# Minibinder variants against a Sphingobium DUF736 domain-containing protein

The binder covers a patch of β-strands and adjoining loops on a DUF736 domain-containing protein from Sphingobium. The strands present several arginines and a histidine among nonpolar side chains, while the loops add an isoleucine, an aspartate, another arginine and several small residues.

Target sequence: MHIGKFRKVIGGYAGRLQTLSLDLDIRVLPAGRKASATAPDWHVVLARGDARIDVGCGWTRTSDKAGPFIALLLDCPSFSRPLRANLMRSDRNPADHALLWSRSLPRPREAQP

Starting design, a helical minibinder of 89 residues: SSRAEEDRRIARRIEELLRRFRALAERGYPFAREALRQFREMFRRLRAGEGVEGEEERYRELRELLRLMSVLINYLESLAAEEEAAAAQ

The two are predicted to dock like this:
């Protein structure tokens, strides 16, 4: 399910997440220096106002079929579970990216990044 | 006339942000040097009118550039402050 349109920008990715209950202007930005190999590669922030508002994180992954992508984890108190979605490059235009979500089997929270 | 004043105001703001990116780059924070290079080039192109059709589009693109730079610099400075606070513990 396509839940957002993003573009590559200086500093990461900029886009809009849109669902029935969400309409958010978002930036996916570099996490900076990593303390460990499992630390996120990306932070996800709202692009609203001047304050930094963290709404999630991400990891660069590689698919044998699709190549590199970013696995995003977004969370807030109103979610029954974290929102997991993949930021995938468009086949038609490499500057364009799609945020893809699916209702798959739940992953064990303590076992996943 | 007021368009020209606003253009100068936006240009000064962008130059201020470029100085802040340079300060982070000199401190060795990742990505700040690349961001500085790319934003400086985008600013140069927009000031020269490259890739835009008329003054209204150029103005709109300069404001969008300022907005993108502002979000990123605030984030990077916040991240740098967190690292410094952690190191002081």

Nothing here is measured: the structures are predictions, and every binding outcome is computed from them. Each variant is compared with its parent, the best design up to that point. The starting design cannot be placed on the target with confidence.

1. R27W, in helix 1 of the binder, ranks lower than the parent. A flexible, positively charged side chain gives way to a bulky aromatic one. Neither design has a reliable pose, so contacts cannot explain the drop. The binder keeps its Arg27.

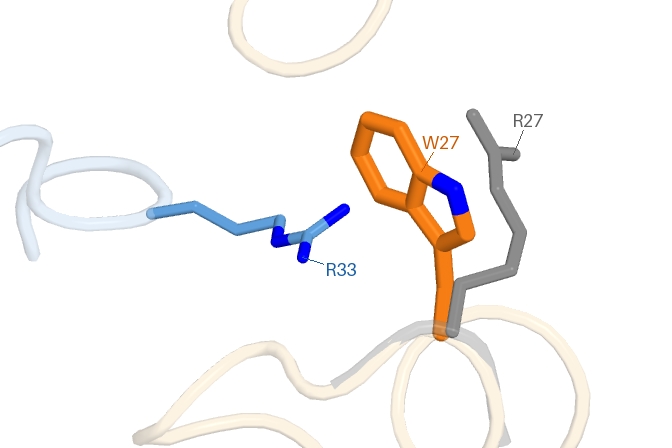
R27W near target Arg33, with the parent laid onto the variant's pose; in the close-ups, the old side chain is gray, the new one orange and target residues blue. The close-ups each come from a single predicted structure, whose polar contacts are dashed; the text counts only contacts that most of the models share.

2. With Q38R/L72Q, computed binding goes down. The pair adds a positive charge to helix 2 and replaces a hydrophobic side chain in helix 3 with an amide. The placement is uncertain both before and after, and the effects of the two mutations cannot be separated. Neither is kept.

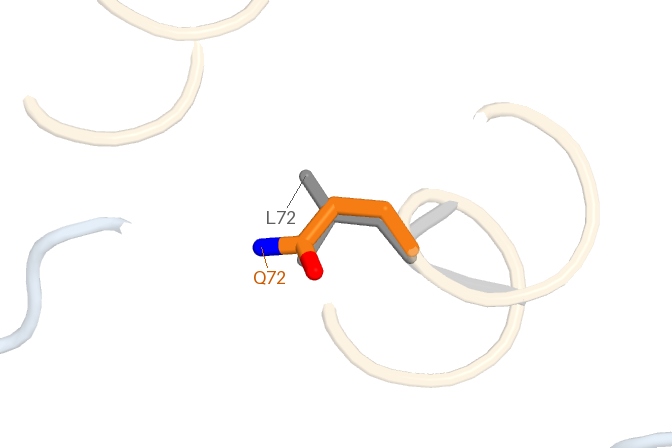
L72Q, with the parent laid onto the variant's pose and no target residue near enough to draw.

3. R67E, in helix 3, makes the modelled interaction far stronger. The binder now takes a well-defined pose, in which Glu67 forms a salt bridge with target Arg27. The original arginine probably faced repulsion from this arginine-rich surface, and reversing the charge would turn that into attraction. This variant becomes the parent.

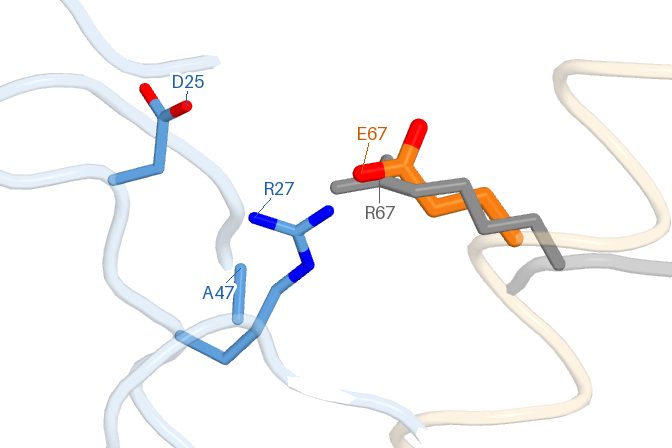
R67E beside target Asp25, Arg27 and Ala47.

4. Q38W/V71Q is far inferior by the score. In the parent, Gln38 in helix 2 rests against target Ile10, and Val71 in helix 3 touches target Ala47 and Arg48. With a large indole at one position and a longer, polar side chain at the other, the binder no longer docks reliably. Either mutation or both could be responsible, and the parent stands.

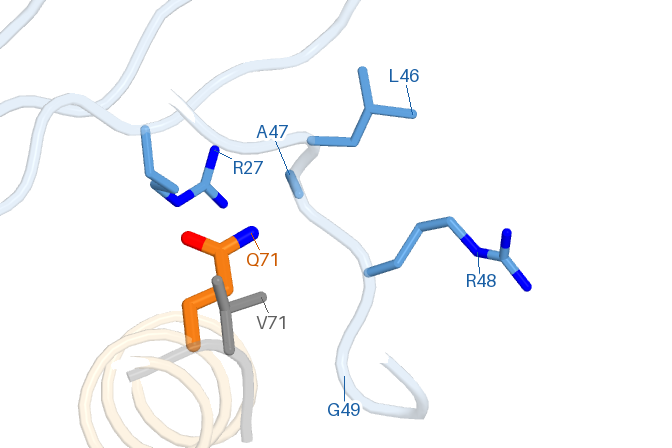
V71Q, with the variant laid onto the parent's pose, near target Arg27, Leu46, Ala47, Arg48 and Gly49.

5. F31E, in a loop of the binder, sends computed binding sharply down. Phe31 lies against target Pro30, a favorable kind of contact between an aromatic ring and a proline, whereas the Glu31 variant has no dependable pose. This spot seems to need nonpolar surface, despite the positive charge elsewhere on the site. Phe31 stays.

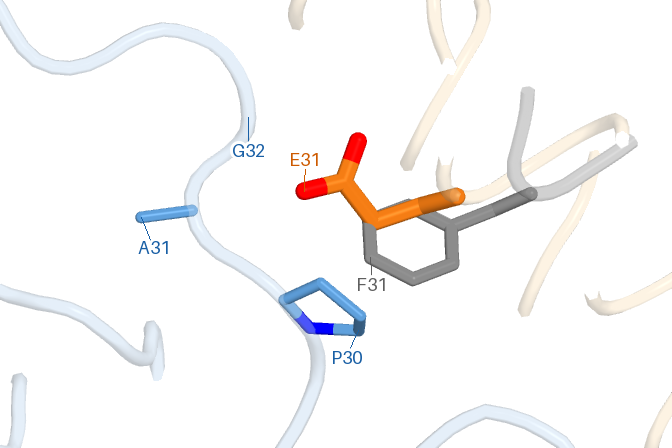
F31E next to target Pro30, Ala31 and Gly32.

6. Q38K ranks far lower. The parent's Gln38 contacts target Ile10 from helix 2, and with lysine there the complex is no longer predicted with confidence. An added positive charge may be unwelcome near so many target arginines, or the fit may depend on the particular shape of glutamine. The mutation is dropped.

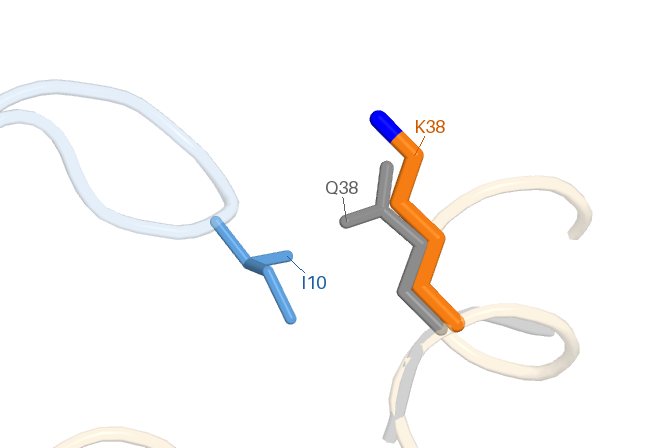
Q38K near target Ile10, with the variant laid onto the parent's pose.

7. Y75H, in helix 3, leaves computed binding about the same. Tyr75 touches target Leu29, His43, Val45 and Arg52, and hydrogen-bonds to His43 and the Pro30 backbone. The smaller His75 keeps the backbone bond and most of the packing, loses Val45, and hydrogen-bonds to Arg52 in place of His43. Elsewhere, binder Leu79 reaches target Ala31, while binder Ser78 and Glu82 lose their packing and salt bridge, respectively, with target Arg52. The gains and losses appear to cancel, and the parent keeps Tyr75.

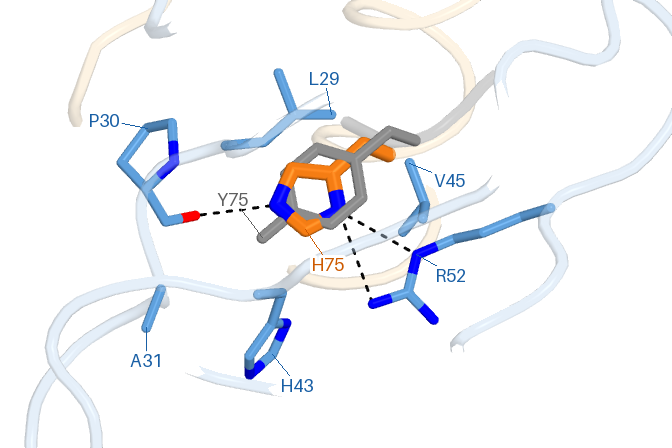
Y75H among target Leu29, Pro30, Ala31, His43, Val45 and Arg52.

8. With L68F, the modelled interaction gets much weaker. Leu68, in helix 3, sits against target Val9, but the Phe68 variant cannot be placed reliably. Both side chains are hydrophobic, so the likelier problem is that the larger, rigid ring does not fit the space. The parent is unchanged.

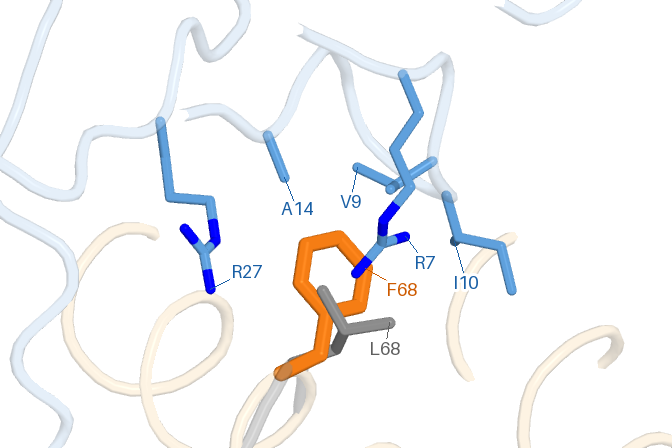
L68F, with the variant laid onto the parent's pose, near target Arg7, Val9, Ile10, Ala14 and Arg27.

9. L68D/Y75H ranks higher. Asp68 keeps the leucine's contact with target Val9 and adds salt bridges to target Arg7 and Arg27. His75 again gives up target Val45 and trades the hydrogen bond with His43 for one with Arg52. Target Arg33 gains a hydrogen bond to the backbone of binder Gly28 and a contact with binder Pro30. Meanwhile, binder Glu67 loses its bridge to target Arg27, and binder Val71 and Leu72 ease away from target Arg48 and Leu29, respectively. Since Y75H alone is neutral on the same parent, the gain most likely comes from placing a carboxylate between two arginines, though the mutations may cooperate. Both are carried forward.

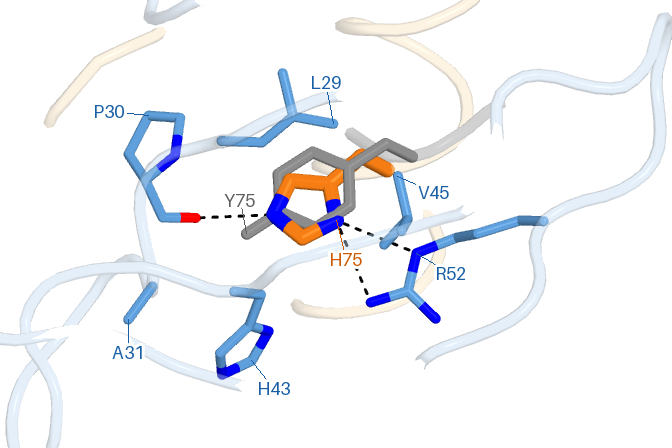
Y75H in the double variant, with target Leu29, Pro30, Ala31, His43, Val45 and Arg52.

10. H75R is far inferior by the score. His75 nestles against target Leu29, His43 and Arg52, with hydrogen bonds to Arg52 and the Pro30 backbone. Arginine leaves the pose unresolved. Tyrosine and histidine both serve here, which suggests that the site suits a largely neutral polar ring better than a long cation beside target Arg52. His75 is retained.

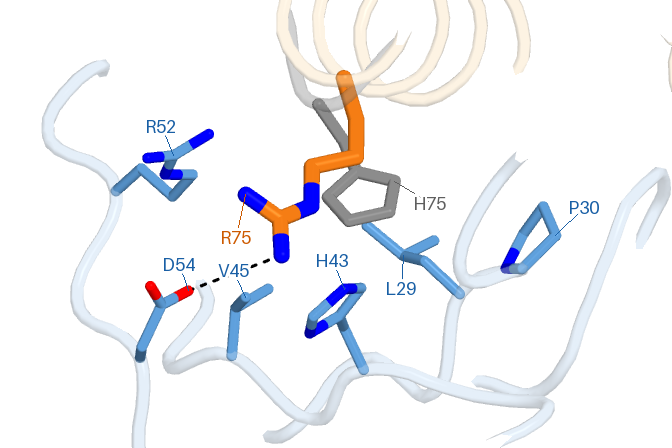
H75R among target Leu29, Pro30, His43, Val45, Arg52 and Asp54.

11. F39V, in helix 2, weakens the modelled interaction greatly. Phe39 leans on target Ile10, and shortening it to valine costs the binder its defined pose. The ring may also support the binder's own fold, and β-branched valine is less suited to a helix, so the lost contact need not be the whole cause. Phe39 stays.

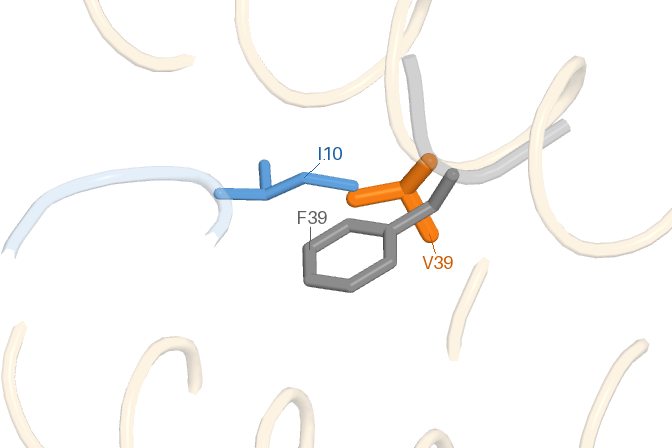
F39V near target Ile10, with the variant laid onto the parent's pose.

12. L72F ranks about level with the parent. Leu72, in helix 3, only grazes target Ile10, Gly11, Leu29 and Pro30, whereas Phe72 makes fuller contact with the last three. Binder Glu67 regains its bridge to target Arg27 but comes close to the like-charged Asp25, and binder Leu79 meets target Gly32. Target Arg33 loses its contacts with binder Gly28, Pro30 and Glu83. The extra packing seems to be offset by these costs, and Leu72 is kept.

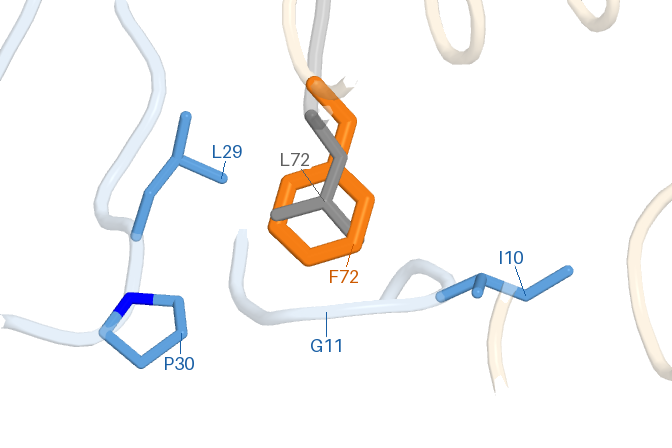
L72F beside target Ile10, Gly11, Leu29 and Pro30.

13. With V71Q, computed binding goes up. Gln71 touches target Arg27 as valine does, and its longer side chain also hydrogen-bonds to the backbone of target Gly49, a plausible source of the gain. Around target Ile10, binder Met69 and Leu72 move into contact as Phe39 moves out. The result points to Q38W as the liability in variant 4, although the parent there is different. Gln71 joins the parent.

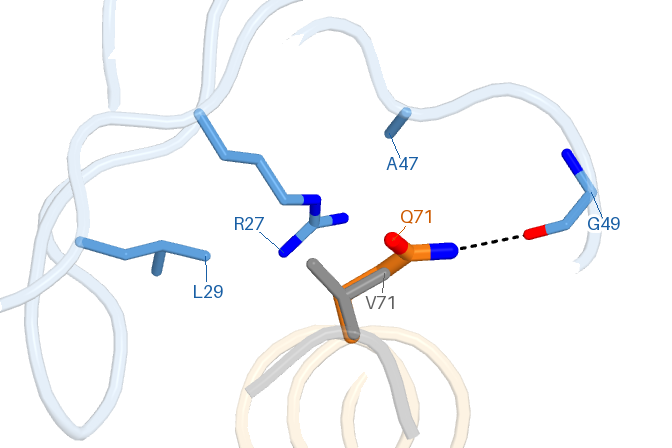
V71Q with target Arg27, Leu29, Ala47 and Gly49.

14. E64L, in helix 3, leaves the modelled interaction essentially unchanged. Glu64 both lies against target Arg7 and forms a salt bridge with it, and Leu64 preserves only the packing. That bridge appears dispensable, perhaps because binder Asp68 already pairs with the same arginine. The parent keeps Glu64.

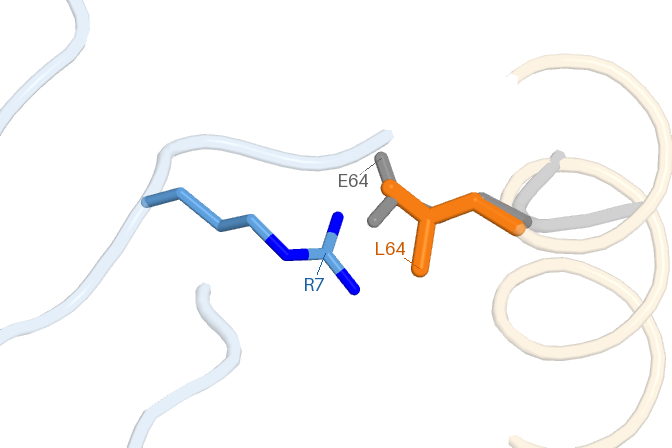
E64L next to target Arg7.

15. Q38Y/H75I ranks far lower. In the parent, Gln38 touches target Ile10, while His75 contacts target Leu29 and His43 and hydrogen-bonds to Arg52 and the Pro30 backbone. The variant has no trustworthy pose. Tyrosine adds bulk and the isoleucine side chain cannot form hydrogen bonds, so either could do harm. Both are dropped.

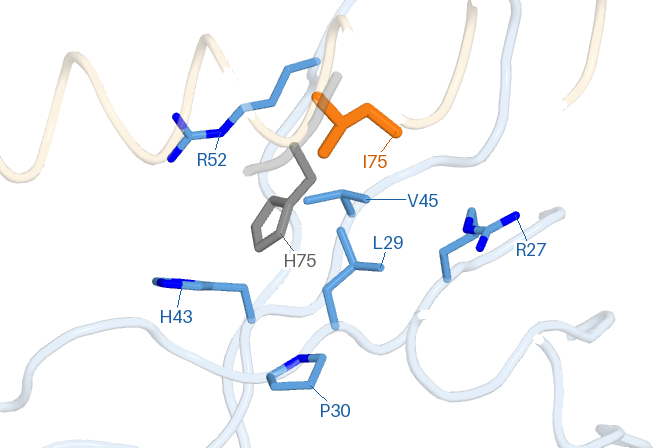
H75I among target Arg27, Leu29, Pro30, His43, Val45 and Arg52.

16. With Q38N, computed binding goes down steeply. Asparagine keeps the amide of Gln38 and is just one methylene shorter, yet the binder loses its defined pose. Since lysine also fares badly, reach and a neutral amide may both matter, although the modest contact with target Ile10 does not explain so large an effect. Gln38 stays.

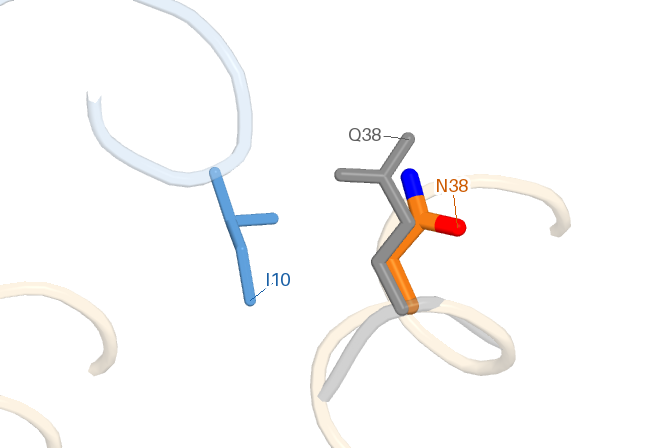
Q38N near target Ile10, with the variant laid onto the parent's pose.

The best design overall is variant 13, which carries R67E/L68D/V71Q/Y75H. It ranks far higher than the start, and its interface is predicted with confidence.

Final sequence: SSRAEEDRRIARRIEELLRRFRALAERGYPFAREALRQFREMFRRLRAGEGVEGEEERYRELRELLEDMSQLINHLESLAAEEEAAAAQ

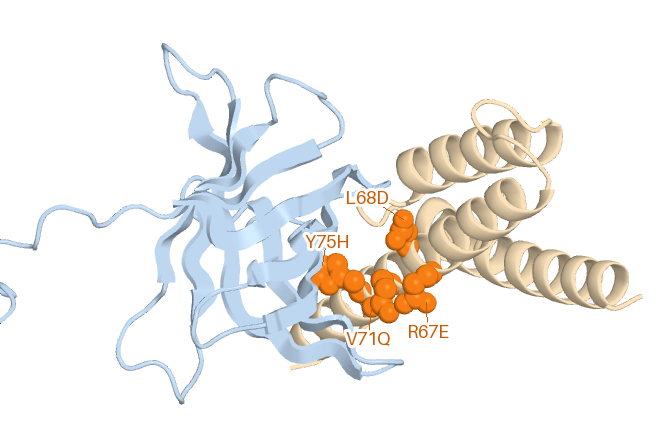
The whole final complex, with the target pale blue, the binder pale orange and the side chains that differ from the start as orange spheres.

The predictions favor a binder that meets this target's arginines with well-placed acidic side chains along helix 3. Asp68 pairs with target Arg7 and Arg27, and Glu83 with target Arg33. Glutamate is strongly preferred to arginine at position 67, though its salt bridge is absent from the final model. At position 64, leucine does about as well as glutamate.

The same helix also supplies hydrogen bonds to the target's backbone: glutamine at position 71 reaches Gly49, and histidine or tyrosine at position 75 reaches Pro30. Packing completes the interface, with binder Phe31 on target Pro30, binder Gln38, Met69 and Leu72 around target Ile10, and binder Ser78 and Leu79 against target Arg52 and Ala31. Position 72 accepts leucine or phenylalanine. Phe39 is favored over valine, although it no longer packs against Ile10 in the final model.

The predictions disfavor positive charge at binder positions 38, 67 and 75, a bulky ring at 68, an acid in place of Phe31, and even a conservative shortening of Gln38.